# Design review: a nanobody against a Bdellovibrionales thioredoxin family protein

The binder covers the end of the target's last helix, the edge of the neighbouring β-sheet and both ends of the chain. This surface offers exposed backbone groups, several hydrophobic side chains and a few charges. The target is a thioredoxin family protein from Bdellovibrionales, possibly a single domain of it, and the binder is a 117-residue nanobody.

Target sequence: MADYKLVYFRGCPNYLPAEELLRSAGVKFESVCQDDLSNSDPLKNYSSPTLLINNKIVFGSEAVGGGCSMPLPSKEELLKILET

Starting binder: QVQLQESGGGLVEAGGSLRLSCLGSGLISDRQKVGWFRQAPGKEREFVASINFFLDRTNYADSVKGRFTISRDNAKNTVYLQMSSLKPEDTAVYYCAGKELGEPYVWGQGTQVTVSS

Every structure and binding outcome here is a computational prediction, and none comes from an assay. Residues are numbered sequentially along each chain, without an antibody numbering scheme.

At the start, the binder's CDR1 hydrogen-bonds to backbone near the target's C-terminus. CDR2 spans the target's Tyr4, Ile53, Leu82 and Glu83, while CDR3 reaches its Lys56, Val58, Ile81 and Thr84. Each candidate is built on, and compared with, the best design so far, called the baseline. All substitutions are in the binder.

## Gly102→Arg

Gly102, in CDR3, has no side chain and no steady contact with the target. After Gly102→Arg, the predicted affinity is higher. Arg102 hydrogen-bonds to the backbone of the target's Ile57 and Val58, so a long hydrogen-bond donor seems to suit this strand. The candidate becomes the baseline.

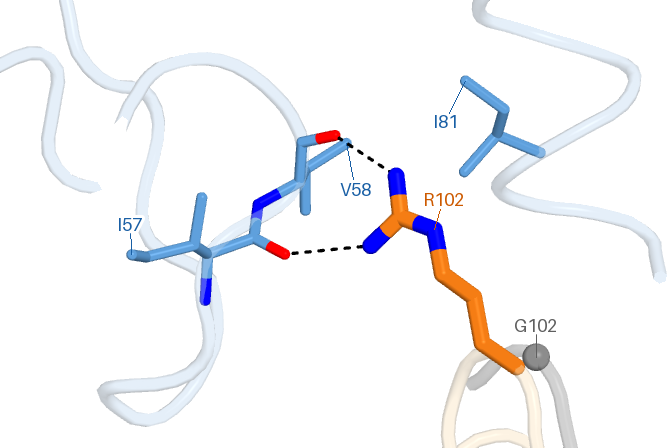
Gly102→Arg beside the target's Ile57, Val58 and Ile81, with the old residue in gray, the new one in orange and target residues in blue. The close-ups each come from a single predicted structure, whose polar contacts are dashed; a bond that most other predictions lack is treated as absent in the text.

## Gln32→Lys and Glu100→Asp

Gln32, in CDR1, hydrogen-bonds to the backbone of the target's Ile81 and Leu82. Glu100, in CDR3, forms a salt bridge with the target's Lys56. In this variant, the binder's predicted hold is much weaker, and no reliable binding pose emerges. Aspartate is one carbon shorter than glutamate and may fall short of Lys56, but either substitution could be responsible. The baseline stays.

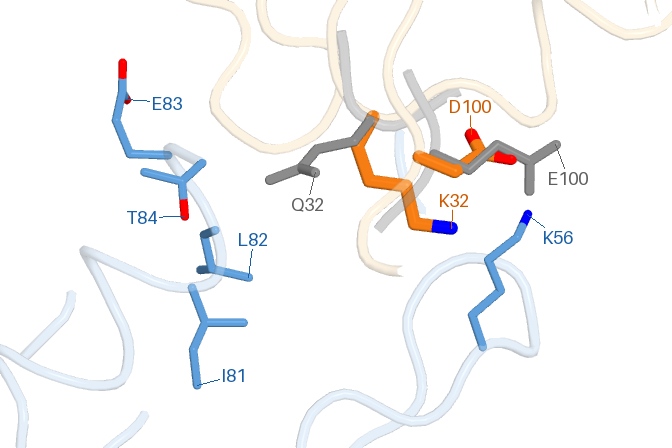
Gln32→Lys and Glu100→Asp, laid onto the baseline pose, with the target's Lys56 and Ile81 to Thr84.

## Arg31→Leu and Gln32→Lys

Both positions lie in CDR1, where Arg31 has no steady target contact and Gln32 bonds to the backbone of the target's Ile81 and Leu82. The computed binding verdict is an improvement. Leu31 makes no steady contact either, while Lys32 bonds to the backbone of the target's Ile81 and Thr84.

A positive charge plausibly suits the free carbonyls at a helix's C-terminal end, although the gain belongs to the pair. The result also shifts suspicion for the previous loss toward Asp100. Both substitutions are carried forward.

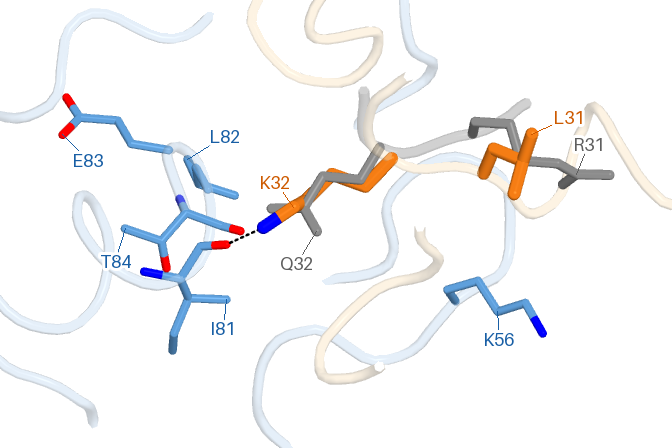
Arg31→Leu and Gln32→Lys near the target's Lys56 and Ile81 to Thr84.

## Leu101→Phe

Leu101, in CDR3, rests against the target's Val58. After Leu101→Phe, the predicted affinity is lower. Phe101 touches the target's Lys56, Val58 and Ile81, and the binder's Lys32 gains contact with Thr84. These added contacts do not explain the loss, though a rigid ring may fit less comfortably than leucine. Leu101 stays.

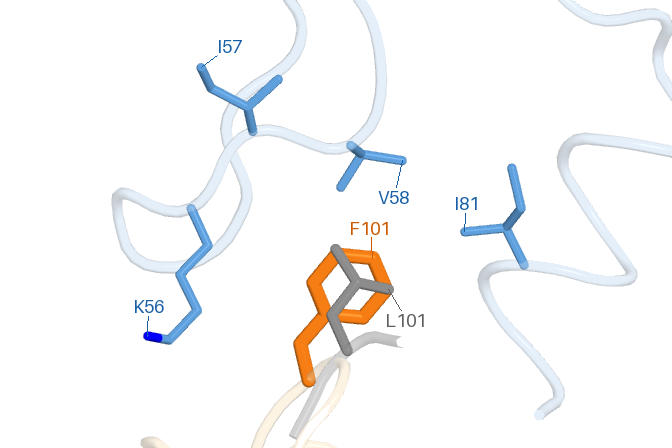
Leu101→Phe with the target's Lys56, Ile57, Val58 and Ile81.

## Lys99→Arg and Arg102→Gln

In CDR3, Lys99 hydrogen-bonds to the backbone of the target's Thr84, and Arg102 to that of Ile57 and Val58. With both replaced, the modelled hold is weaker.

Arg99 keeps its bond and also leans on Thr84, and the binder's Phe54 picks up the target's Ala2. Gln102, however, only grazes the target's Ile81. Losing the strand hydrogen bonds is the likelier cost, though neither substitution is tested alone. Neither is kept.

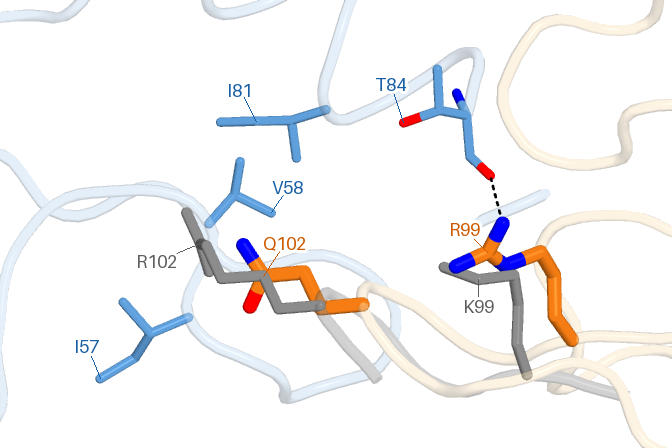
Lys99→Arg and Arg102→Gln with the target's Ile57, Val58, Ile81 and Thr84.

## Asn52→Arg and Phe54→Tyr

In CDR2, Asn52 hydrogen-bonds to the backbone of the target's Leu82. Phe54 bonds through its own backbone to the target's Tyr4 and lies against Ile53. The predicted verdict is far worse binding, with no dependable pose. Arginine may be too long for the space asparagine occupies, but this candidate cannot separate that from the added hydroxyl at 54. Both are dropped.

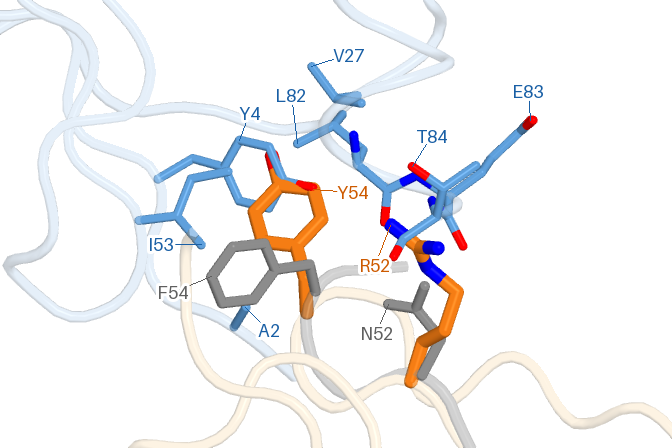
Asn52→Arg and Phe54→Tyr, laid onto the baseline pose, near the target's Tyr4, Ile53, Leu82 and Glu83.

## Arg57→Tyr

The binder's Arg57, in CDR2, forms a salt bridge with the target's Glu83. After Arg57→Tyr, the expected affinity is much lower, and the binder cannot be placed with confidence. Tyrosine offers bulk and a hydroxyl but no charge, so the missing salt bridge is the likely cause. Arg57 stays.

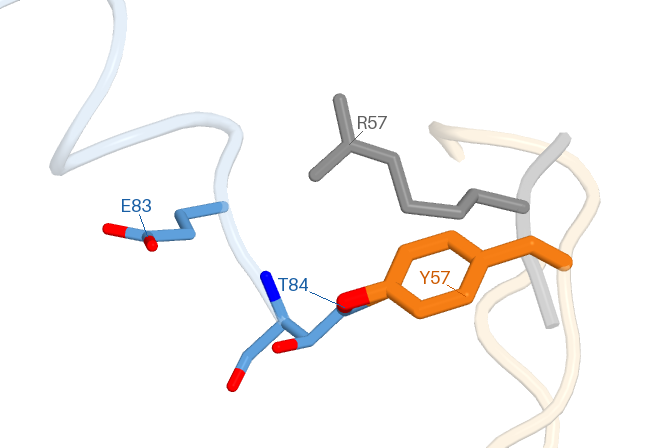
Arg57→Tyr beside the target's Glu83 and Thr84.

## Leu55→Arg

Leu55, in CDR2, sits against the target's Leu82 and Glu83. In the Leu55→Arg variant, the predicted hold is far weaker and the pose is uncertain. Although Glu83 is a possible charge partner, the site seems to need a compact hydrophobic group beside Leu82. The baseline is unchanged.

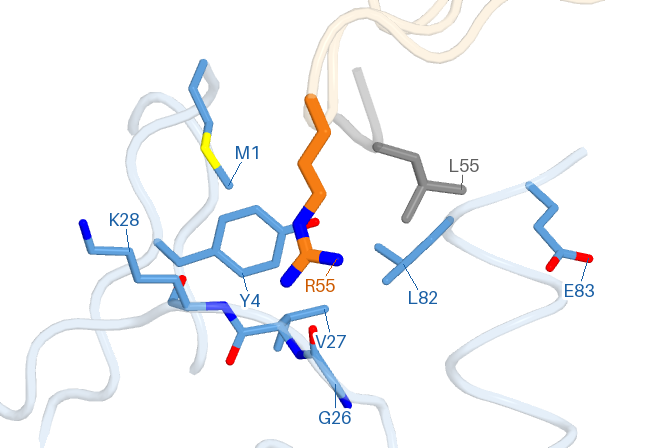
Leu55→Arg, laid onto the baseline pose, among the target's Tyr4, Val27, Leu82 and Glu83.

## Leu55→Tyr

Here an aromatic ring replaces the leucine that contacts the target's Leu82 and Glu83. Binding is predicted to worsen sharply, and no convincing pose remains. Tyrosine is largely hydrophobic, so the loss suggests that size and shape also matter here. Leu55 is retained.

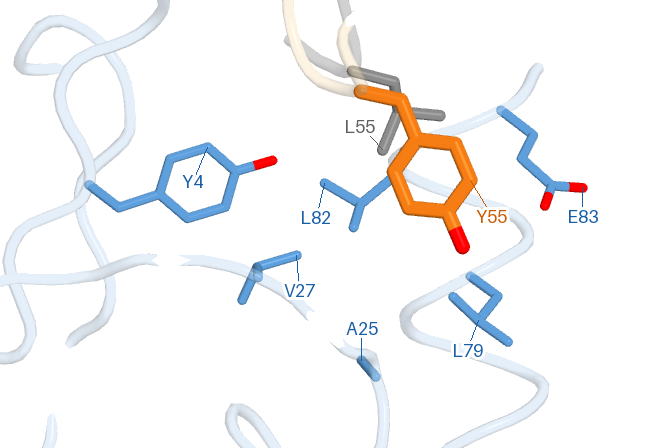
Leu55→Tyr with the target's Tyr4, Val27, Leu79, Leu82 and Glu83.

## Leu55→Ser and Arg102→Lys

Leu55 covers the target's Leu82 and Glu83, while Arg102 bonds to the backbone of its Ile57 and Val58. After these substitutions, the computed affinity is much lower, without a trustworthy pose. Serine would leave the hydrophobic contact unfilled, and lysine lacks arginine's broad array of donors. Either could account for the loss, and neither is kept.

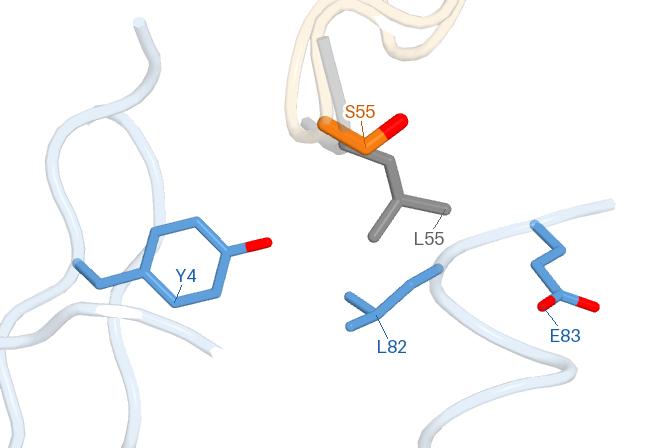
Leu55→Ser, laid onto the baseline pose, with the target's Tyr4, Leu82 and Glu83.

## Arg57→Gln

Glutamine replaces the CDR2 arginine that pairs with the target's Glu83. In this variant, the modelled hold is much weaker and the binder has no well-defined placement. Glutamine can donate hydrogen bonds but is shorter and neutral. Together with the tyrosine result, this suggests a need for positive charge with enough reach, and Arg57 remains.

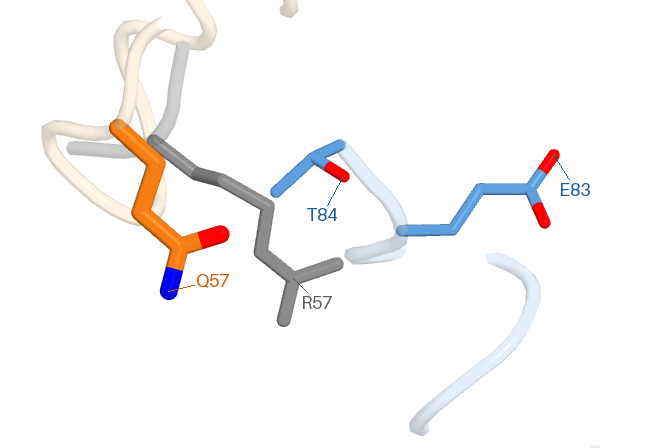
Arg57→Gln beside the target's Glu83 and Thr84.

## Phe54→Thr

The binder's Phe54 lays its ring against the target's Ile53 and makes a backbone hydrogen bond to Tyr4. The computed verdict on threonine is a large loss, with no reliable pose. Threonine could in principle make the same backbone bond, so the ring probably supplies packing that holds the loop in place. The baseline stands.

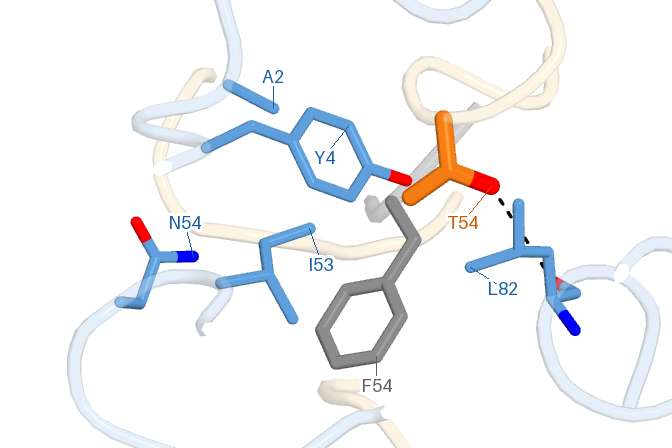
Phe54→Thr near the target's Ala2, Tyr4, Ile53, Asn54 and Leu82.

## Asp30→Trp and Phe54→Tyr

Asp30, in CDR1, only brushes the target's Lys56, while Phe54 engages its Tyr4 and Ile53. After the two substitutions, the predicted affinity is higher.

Trp30 makes only glancing contact with the target's Asn54, and Tyr54 keeps phenylalanine's contacts. Elsewhere, the binder's Asp56 now meets the target's Met1, and Glu100 settles against the target's Lys56. The interface may be seated slightly differently, but the credit cannot be divided on this evidence. Since Tyr54 is accommodated, Arg52 looks the likelier cause of that earlier pair's loss. Trp30 and Tyr54 join the baseline.

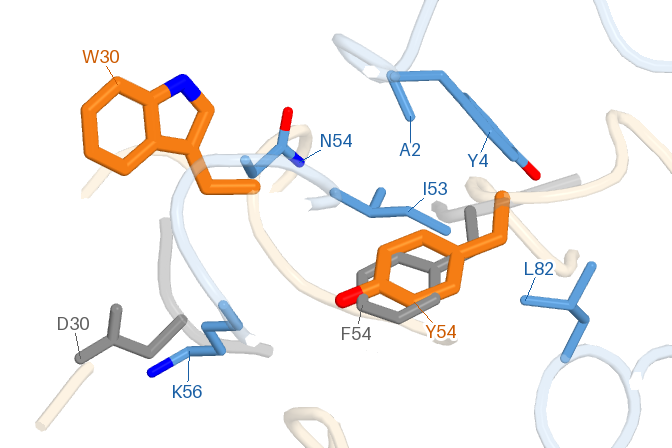
Asp30→Trp and Phe54→Tyr with the target's Tyr4, Ile53, Asn54 and Lys56.

## Lys33→Tyr

Lys33, in CDR1, hydrogen-bonds to the backbone of the target's Glu83. In the Lys33→Tyr variant, the expected hold is weaker. Tyr33 makes no steady target contact, so the loss probably reflects removing a flexible, charged donor from the helix end. Lys33 stays.

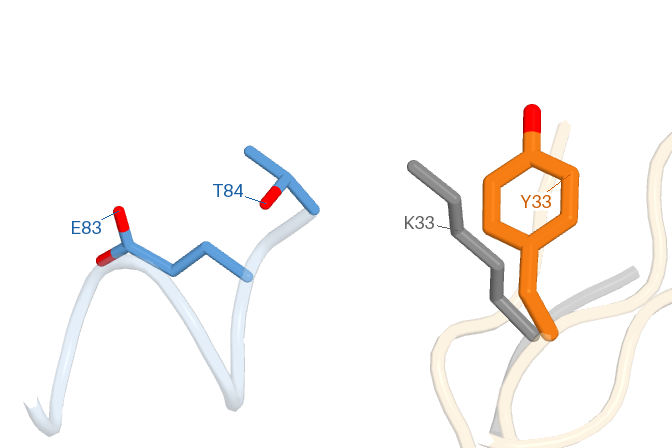
Lys33→Tyr beside the target's Glu83 and Thr84.

## Leu55→Tyr alongside Trp30 and Tyr54

In the updated baseline, Leu55 still lies against the target's Leu82 and Glu83. The predicted verdict on tyrosine is much worse binding, again without a credible pose. The same result in two backgrounds suggests a local problem of fit. Leu55 is kept.

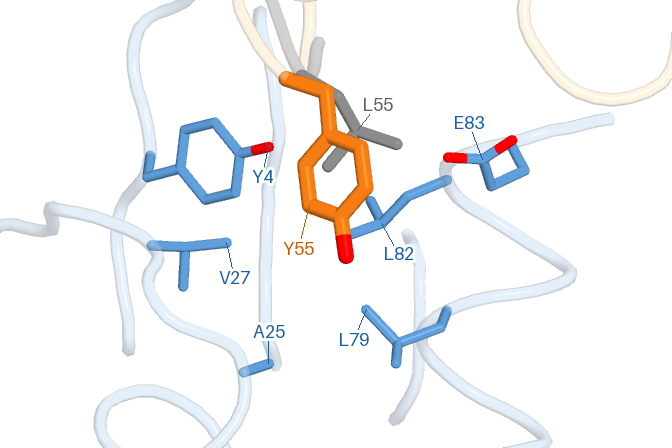
Leu55→Tyr in the updated baseline, with the target's Tyr4, Val27, Leu82 and Glu83.

## Tyr54→Phe

This reversion removes the hydroxyl from the residue that engages the target's Tyr4 and Ile53, leaving Trp30 in place. After Tyr54→Phe, the predicted affinity is lower. Phe54 makes the same contacts, but the binder's Leu101 loses its contact with the target's Lys56.

This isolates a benefit of tyrosine in the Trp30 background, although the local contacts do not reveal what the hydroxyl does. Tyr54 remains.

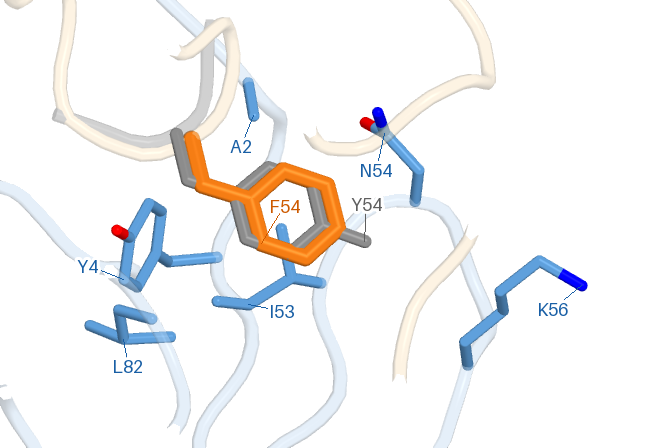
Tyr54→Phe with the target's Tyr4, Ile53, Asn54 and Lys56.

## Asp56→Gln and Leu101→Trp

The binder's Asp56, in CDR2, touches the target's Met1, and Leu101 lies against the target's Lys56 and Val58. In this variant, the computed hold is far weaker and the pose is unresolved. Trouble with tryptophan's large ring would agree with the Phe101 result, but losing aspartate's charge may also matter. Neither is carried forward.

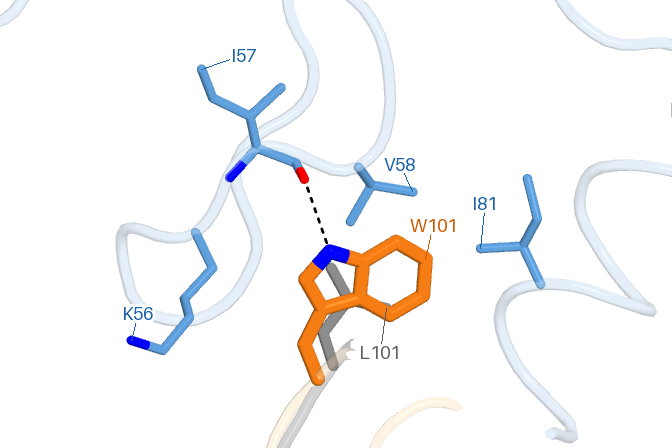
Leu101→Trp with the target's Lys56, Ile57, Val58 and Ile81.

## Tyr54→Val and Arg102→Lys

Tyr54 contacts the target's Tyr4 and Ile53, and Arg102 bonds to the backbone of its Ile57 and Val58. Modelled binding worsens greatly, leaving no secure pose. Valine, like threonine, is small and β-branched and probably cannot replace the ring. Lys102 has appeared only beside another substitution, so its own effect is unknown. The baseline stays.

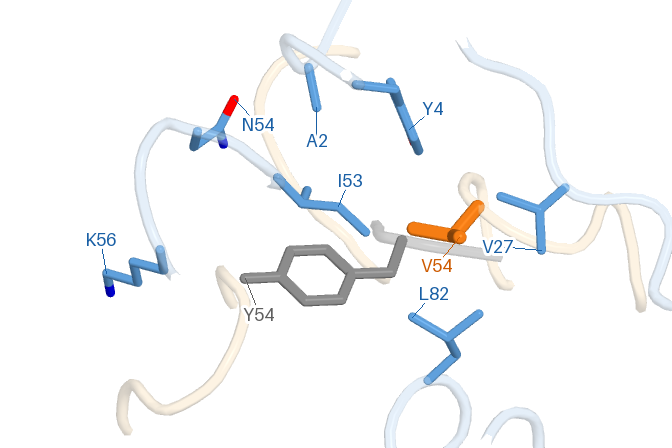
Tyr54→Val near the target's Tyr4, Val27, Ile53 and Leu82.

## Tyr54→Phe and Asp56→Met

In CDR2, Tyr54 meets the target's Tyr4 and Ile53, while Asp56 touches its Met1. After both substitutions, the predicted affinity is much lower. Phe54 preserves the ring and backbone contacts, but Met56 has no steady partner.

The drop exceeds that for Tyr54→Phe alone, suggesting an added cost from Met56. Aspartate may help shape the CDR2 turn or favor the target's positively charged amino terminus. Both substitutions are set aside.

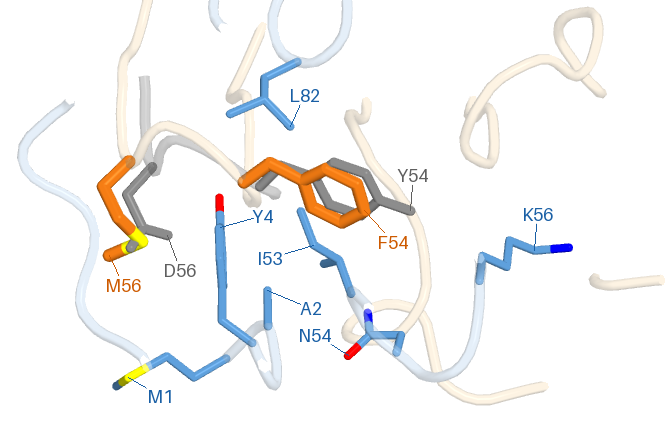
Tyr54→Phe and Asp56→Met with the target's Met1, Tyr4, Ile53 and Leu82.

## The resulting design

The best design carries Asp30→Trp, Arg31→Leu, Gln32→Lys, Phe54→Tyr and Gly102→Arg. It is predicted to bind far better than the starting binder, with moderate confidence in the modelled interface.

Final binder: QVQLQESGGGLVEAGGSLRLSCLGSGLISWLKKVGWFRQAPGKEREFVASINFYLDRTNYADSVKGRFTISRDNAKNTVYLQMSSLKPEDTAVYYCAGKELREPYVWGQGTQVTVSS

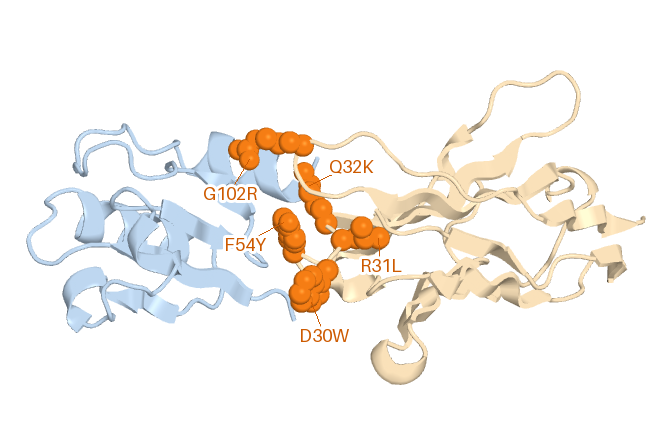
The whole complex, with the target in pale blue, the binder in pale orange and side chains that differ from the start as orange spheres.

## What this target wants from a binder

The predictions favor hydrogen-bond donors and positive charge around the end of the target's last helix. The binder's Lys32, Lys33 and Asn52 bond to backbone from Ile81 to Thr84, and its Arg57 pairs with the target's Glu83. Contacts with the target's terminal Met1 and Thr84 deserve caution, since the chain may continue in the full protein.

For packing, the predictions favor leucine at binder position 55, against the target's Leu82, and an aromatic ring at 54, preferably tyrosine, against Ile53. Along the sheet edge, they favor the binder's Arg102 for backbone bonds, Leu101 against the target's Val58 and Glu100 opposite its Lys56. The binder's Asp56 is worth retaining, while the individual value of Trp30 and Leu31 remains unknown.

The clearest changes to avoid are neutral residues at binder position 57, charged or aromatic replacements at 55 and small side chains at 54. Rings at 33 and 101 are also disfavored. Arg52, Asp100 and Gln102 are suspect, though only from paired substitutions. At this surface, a larger side chain that touches more of the target does not necessarily improve predicted binding.